Client: What chemical problem does this site pose? The target is the ribonuclease P protein component from Methylocystaceae.

Target sequence: MSENIPTETRKTKPRRLRKRREFLRAAKSGLSRGARAFKLQAAAREGEDSEAPRFGFTVTKKVAGAVGRNRIRRRLREALRLCGASGLPGYDYVFVARPEALTAPFLELTAQIADGLTKLRPGDKTRRHHRNSKDRPQAS

Starting binder: QEEDIWEELIEVFKKAIKAKGDGPDSDYADPLEDLFEDFKNGKIRDKKTLKLAIRLFKRIIKRPSDEGDKEFKELLKKIIKLLKKALKQ

Predicted complex (target, then binder):
């Protein structure tokens, strides 16, 4: 059986989250870290079935207009590719953008992403005290 | 003499952007142009941002790029040398 599937990911793009459930799991995990340009959330996938980390980007209309939102997504995606750190296998990550993602110098975006990926350690979950992990945006 | 570092850096950076090309497999087109504008506008001159830039370019060089990127990587090595000189200022 051949596995030559030309429809797999483009080499310029990390694998991305597509399902609402996956975004919700990252938001509810209690594993998150704030930065100037974004909030980073992470969650282990069910079944530990994946090797490569996956990444999602949430950029709401409150952060920018349509052109600005596309620019933020591109800047964060490229900064992720260049930051020098990676996510852990079997984990999903979500970047929830802040307006500063549009204006920050690009090198600062890379540094914030690397710091977040490095310091957001799923192995340290035992340090999480479930004070109120349901505290998340309840936009309806 | 020290001002020449910045002029040379801009010239080498221009060559690196051209050497990377605008082809369909260009992985770094937008980030390199964003960085170039930041350099031209003086946003990458303090020690902290110079060190970040050096680390970023080292990571690009280390990425496996089998055939087409040798000239590009040589130009990035030159940029790193110039950034290190600027860092010593």
């Amino acid at each position: 059986m051949s596995e030559n599937i030309p429809t797999e990911t483009r080499k310029t793009k990390p694998r991305r989250l597509r399902k609402r459930r996956e975004f919700l799991r990252a938001a509810k995990s209690g594993l998150s870290r704030g930065a100037r340009a974004f909030k980073l959330q992470a969650a282990a996938r069910e079944g530990e079935d994946s090797e490569a980390p996956r990444f999602g980007f949430t950029v709401t209309k409150k952060v920018a207009g349509a052109v600005g939102r596309n620019r933020i997504r591109r800047r964060l995606r490229e900064a992720l590719r260049l930051c020098g750190a990676s996510g852990l296998p079997g984990y999903d990550y979500v970047f929830v953008a802040r307006p500063e993602a549009l204006t920050a110098p690009f090198l600062e975006l890379t540094a914030q992403i690397a710091d977040g990926l490095t310091k957001l350690r799923p192995g340290d979950k035992t340090r999480r005290h479930h004070r109120n992990s349901k505290d998340r945006p309840q936009a309806s | 003499q020290e001002e020449d570092i910045w002029e040379e850096l801009i010239e080498v950076f221009k060559k690196a952007i051209k050497a990377k090309g605008d082809g369909p497999d260009s992985d770094y087109a937008d980030p390199l142009e964003d960085l170039f504008e930041d350099f031209k506008n003086g946003k990458i001159r303090d020690k902290k941002t110079l060190k970040l830039a050096i680390r970023l370019f080292k990571r690009i060089i280390k990425r496996p790029s089998d055939e087409g990127d040798k000239e590009f990587k040589e130009l990035l090595k030159k940029i790193i040398k110039l950034l290190k000189k600027a860092l010593k200022q």

Consultant: The site mixes charge with grease. Target residues Arg71, Arg74, Arg75 and Arg81 share a helical surface with Glu78, near nonpolar Leu82, Phe106 and Leu107, and this 89-residue minibinder has to accommodate both. The structures and outcomes here are all computational predictions, not experimental measurements.

Client: What does A53V, in the binder's third helix, do?

Consultant: The modelled interface deteriorates. Valine adds branched bulk, but neither version has a reliable placement on the target, so contacts offer no explanation. The starting design remains the reference, the best so far against which each design is compared.

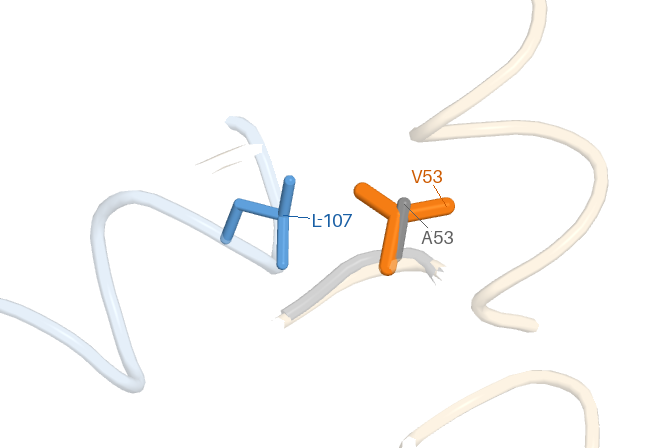
A53V near target Leu107, with the old binder overlaid on the new pose, the old side chain gray, the new one orange and target residues blue. These views use one predicted model apiece and draw its polar contacts as dashes; only those that persist from model to model count as bonds in the text.

Client: And L56R, in the same helix?

Consultant: It is expected to hurt, and is dropped. A nonpolar side chain becomes positively charged, but the docking stays uncertain, leaving the cause open.

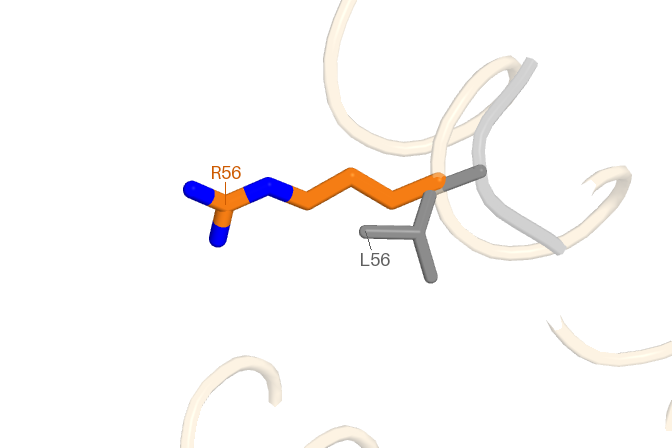
L56R, with the old binder overlaid and no target residue close enough to draw.

Client: What about D38L in the second helix with R59N in the third?

Consultant: The pair is predicted to be harmful, so the reference stands. Two charges disappear together, and without a trustworthy pose neither change can be singled out.

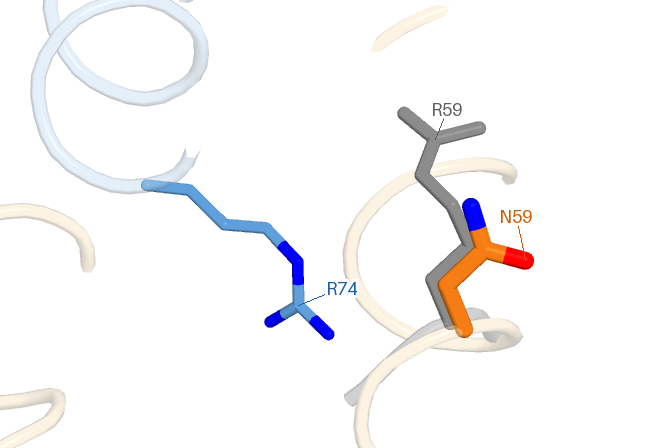
R59N and target Arg74, with the old binder overlaid.

Client: How does L52R fare, in the third helix?

Consultant: It is predicted to be harmless, though no gain, and is not kept. Both versions dock uncertainly, so this says little about what the position prefers.

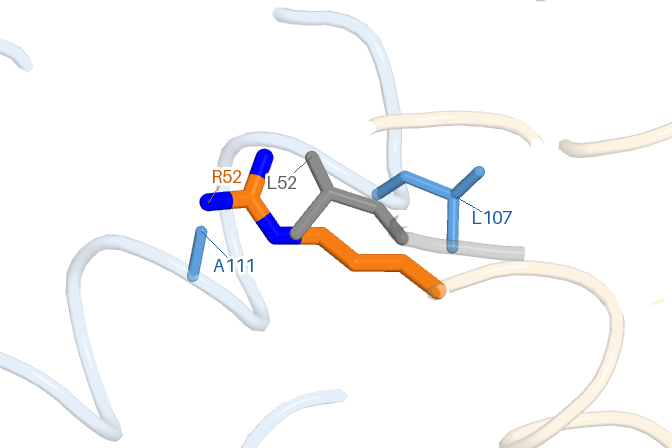
L52R with target Leu107 and Ala111.

Client: Suppose A53M is combined with R63W, in the loop after that helix?

Consultant: Together they are expected to hurt, and both are discarded. They add hydrophobic bulk and remove a positive charge, yet no dependable pose emerges to show why that fares worse.

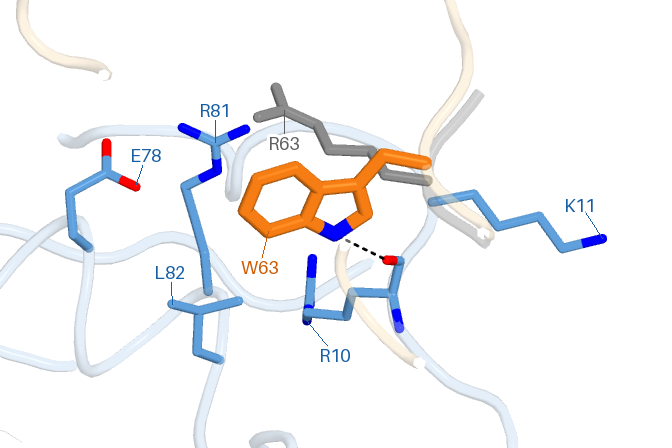
R63W with target Glu78, Arg81 and Leu82 among the residues drawn, and the old binder overlaid.

Client: And L56E with R63D?

Consultant: The modelled interface deteriorates, leaving the reference unchanged. Acids might seem suited to an arginine-rich site, but these two produce no settled placement, and their separate effects are unknown.

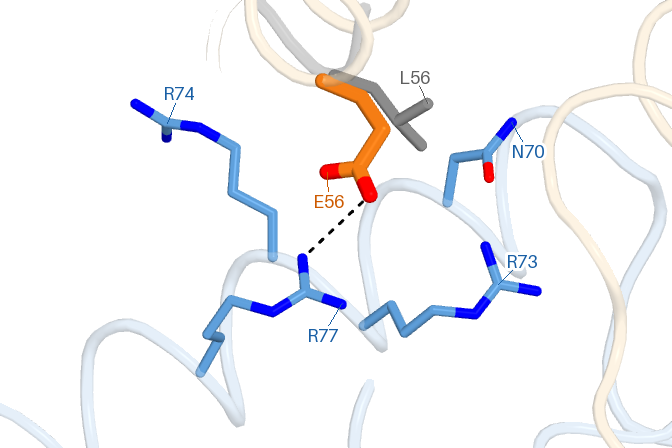
L56E with target Asn70, Arg73, Arg74 and Arg77, and the old binder overlaid.

Client: What happens with E67L, further along that loop?

Consultant: The modelled interface improves, and this design becomes the reference. The binder now adopts a credible pose, although Leu67 makes no consistent contact with the target. The effect may be indirect, perhaps through the loop's shape or the loss of a negative charge.

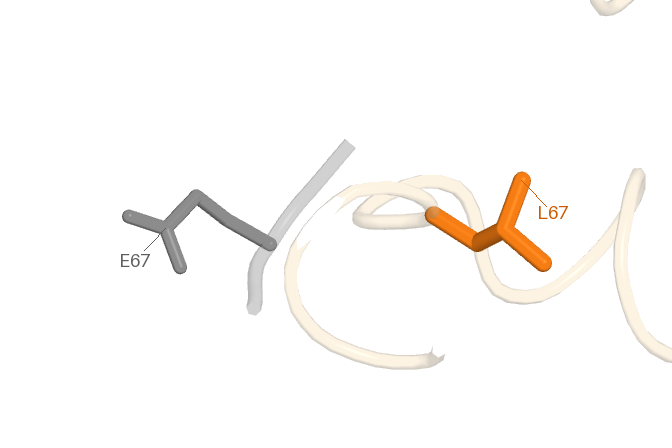
E67L, with the old binder overlaid and no target residue close enough to draw.

Client: What about D30E, in the loop before the second helix, with T49I in the third?

Consultant: The predicted effect is about neutral, so neither is kept. Binder Asp30 lies near the like charge of target Glu78, whereas Glu30 forms a salt bridge with Arg74. Ile49 rests against target Leu107, as threonine does.

Elsewhere, binder Leu35 gains contact with Leu107, but Asp38, Leu52 and Leu56 lose theirs with Phe106, Leu107 and Thr110 respectively, and binder Arg63 approaches target Arg81. Gains and losses may cancel.

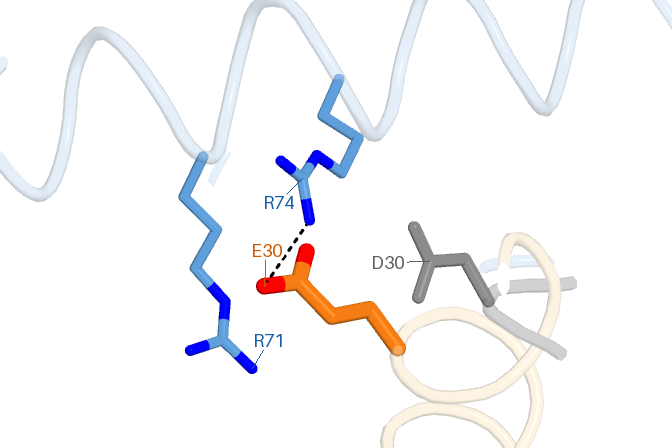
D30E with target Arg71 and Arg74.

Client: And D34V, in the second helix?

Consultant: It is predicted to be harmful, and Asp34 stays. The aspartate lies against target Phe106, while with valine the whole pose becomes doubtful. Although valine might seem a natural partner for an aromatic ring, target Arg75 is also nearby, so the negative charge probably matters.

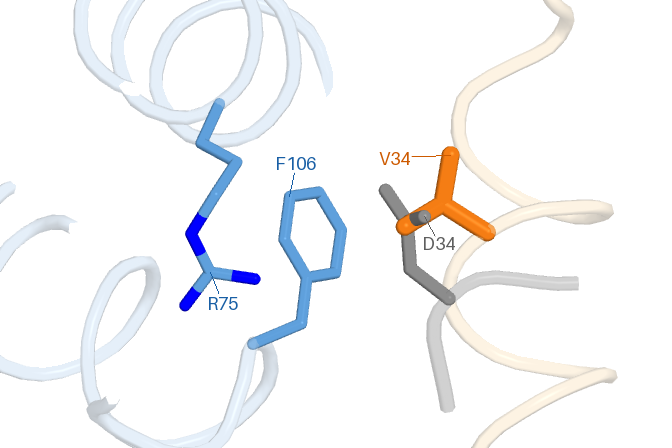
D34V with target Arg75 and Phe106.

Client: How about I60M, in the third helix?

Consultant: This is expected to help, and joins the reference. Both side chains touch target Leu82, but unbranched, flexible methionine may fit it more comfortably. The gain comes even though binder Arg63 moves near the like charge of Arg81.

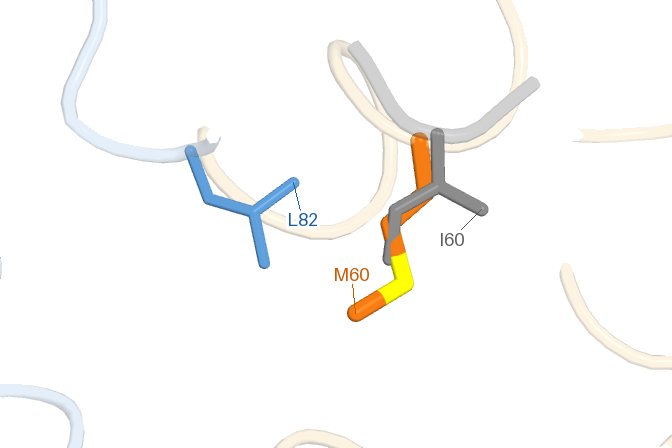
I60M with target Leu82.

Client: What does I44Q do, in the loop between the second and third helices?

Consultant: The modelled interface deteriorates, so Ile44 is retained. Isoleucine nestles against target Leu107; glutamine instead touches Pro105 and hydrogen-bonds to Glu108. Binder Lys43 also loses Pro105, and Leu52 loses Leu107. The new hydrogen bond apparently cannot repay the lost nonpolar packing.

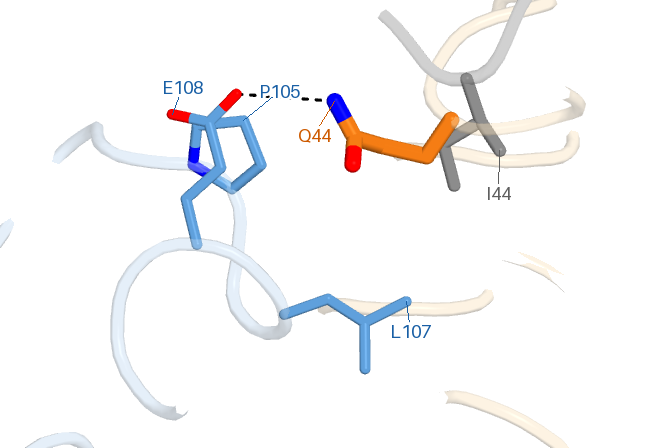
I44Q with target Pro105, Leu107 and Glu108.

Client: And D30A, back in the earlier loop?

Consultant: It is predicted to be harmless but no better, and is left out. In the current reference, Asp30 forms a salt bridge with target Arg74, which alanine merely leans against. Meanwhile, binder Asp27 pairs with target Lys13, and binder Pro64 meets target Thr12. The bridge from position 30 looks dispensable, though these new contacts may compensate.

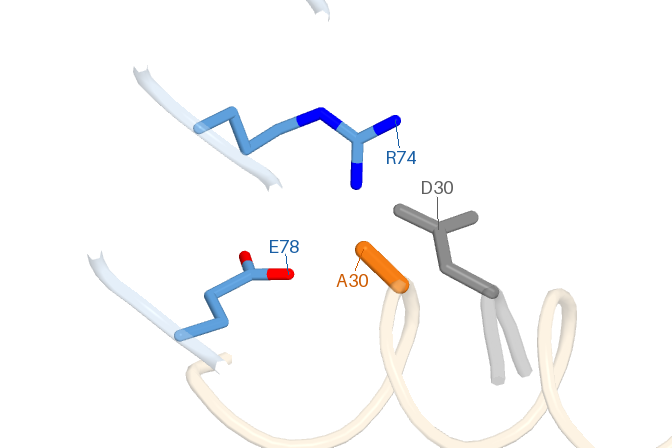
D30A with target Arg74 and Glu78.

Client: What about L56F, in the third helix?

Consultant: It is expected to hurt, so leucine stays. Binder Leu56 sits among target Leu82, Phe106 and Thr110. Phenylalanine keeps these and adds Leu107, but its rigid ring may fit the space poorly. Touching more residues need not mean fitting better.

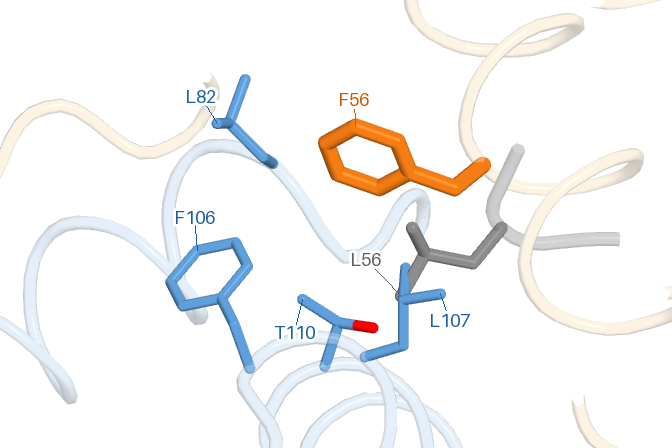
L56F with target Leu82, Phe106, Leu107 and Thr110.

Client: And K43Y, in the loop between the second and third helices?

Consultant: The change is predicted to be helpful, and is carried forward. Lysine touches target Pro105, while tyrosine covers both Pro105 and Leu107. A broad ring plausibly suits this nonpolar surface better than a thin, charged chain.

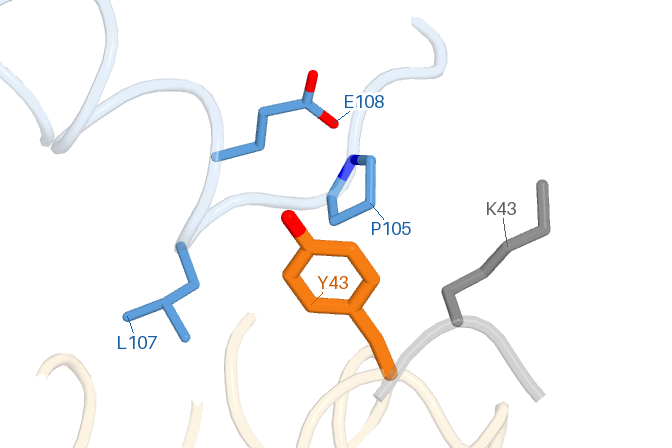
K43Y with target Pro105, Leu107 and Glu108.

Client: How does A29D fare, in the loop before the second helix?

Consultant: The modelled interface deteriorates sharply, and Ala29 remains. Alanine tucks against target Arg74; aspartate loses that contact and only grazes Glu78. Binder Arg63 gains a salt bridge with Glu78, but this does not rescue the design. A larger, charged group probably suits this close approach poorly, especially with a target acid nearby.

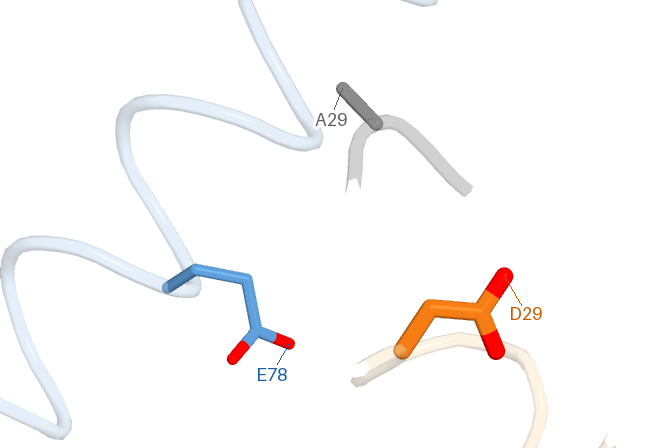
A29D and target Glu78, with the old binder overlaid.

Client: What about R59K, in the third helix?

Consultant: It is expected to hurt badly, so arginine is kept. Binder Arg59 hydrogen-bonds to the backbone of target Leu82 and lies against Leu82 and Gly84. Lysine retains only the Leu82 packing. Since the charge is unchanged, arginine's reach and flat, hydrogen-bonding tip are the likely difference.

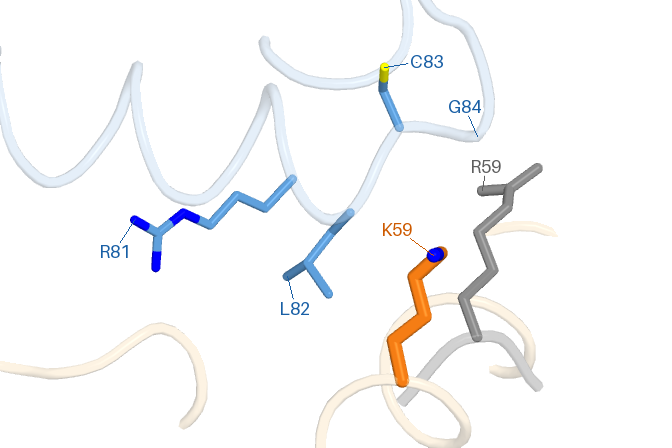
R59K with target Arg81, Leu82, Cys83 and Gly84.

Client: And D27R, in the loop before the second helix, with D34E in that helix?

Consultant: The modelled interface improves, and both enter the reference. Position 27 has no persistent target contact before or after. Glu34 preserves the aspartate's salt bridges with target Arg71 and Arg75 and its contact with Phe106, while its longer chain also lies along Arg75. That could explain the gain, but neither change appears alone, so the credit cannot be divided.

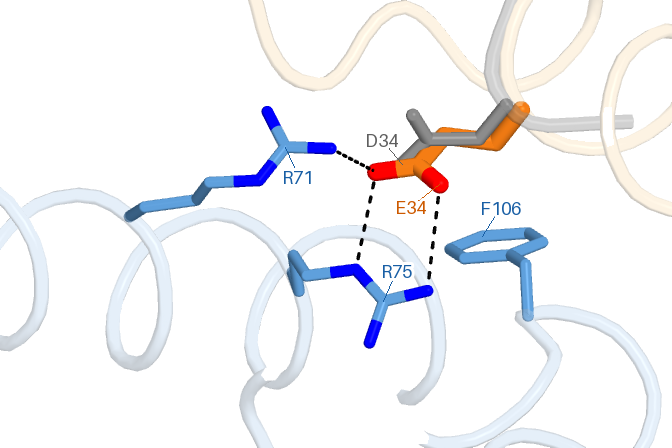
D34E with target Arg71, Arg75 and Phe106.

Client: Which design is best overall?

Consultant: That one, carrying D27R, D34E, K43Y, I60M and E67L. Its predicted interface is far better than the start's, and is modelled with confidence.

Final binder: QEEDIWEELIEVFKKAIKAKGDGPDSRYADPLEELFEDFKNGYIRDKKTLKLAIRLFKRMIKRPSDLGDKEFKELLKKIIKLLKKALKQ

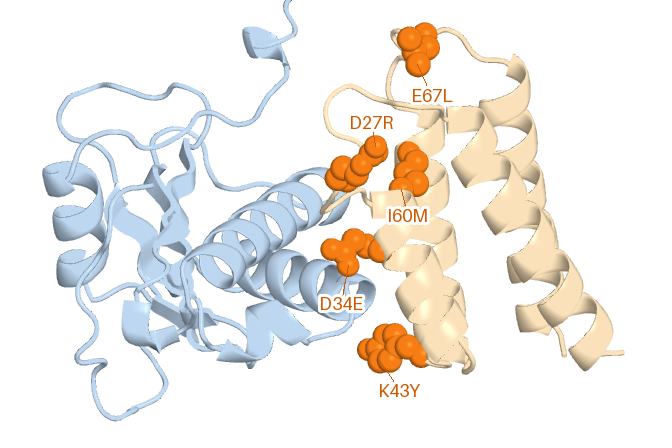
The whole final complex, with the target pale blue, the binder pale orange and side chains that differ from the start as orange spheres.

Client: So what does this target want from a binder?

Consultant: The predictions favor well-fitted nonpolar cover, flanked by precise polar contacts. Around target Leu107, they favor tyrosine at binder position 43 and isoleucine at 44, supported by Leu35, Thr49 and Leu52. Around target Leu82, they favor leucine at 56 and methionine at 60, with Pro31 also touching Leu82 and Phe106.

For the polar contacts, they favor an acid at binder position 34, facing target Arg71 and Arg75, and arginine at 59, reaching the Leu82 backbone. Binder Asp38 also hydrogen-bonds to the backbone of Phe106 and Leu107, while Tyr28 and the small Ala29 lie against Arg74. Position 30 appears more tolerant, and leucine is preferred to glutamate at 67, away from the contacts.

The predictions argue against aspartate at 29, valine at 34, glutamine at 44, phenylalanine at 56 and lysine at 59. An extra contact or salt bridge is not expected to help if it costs the fit around it.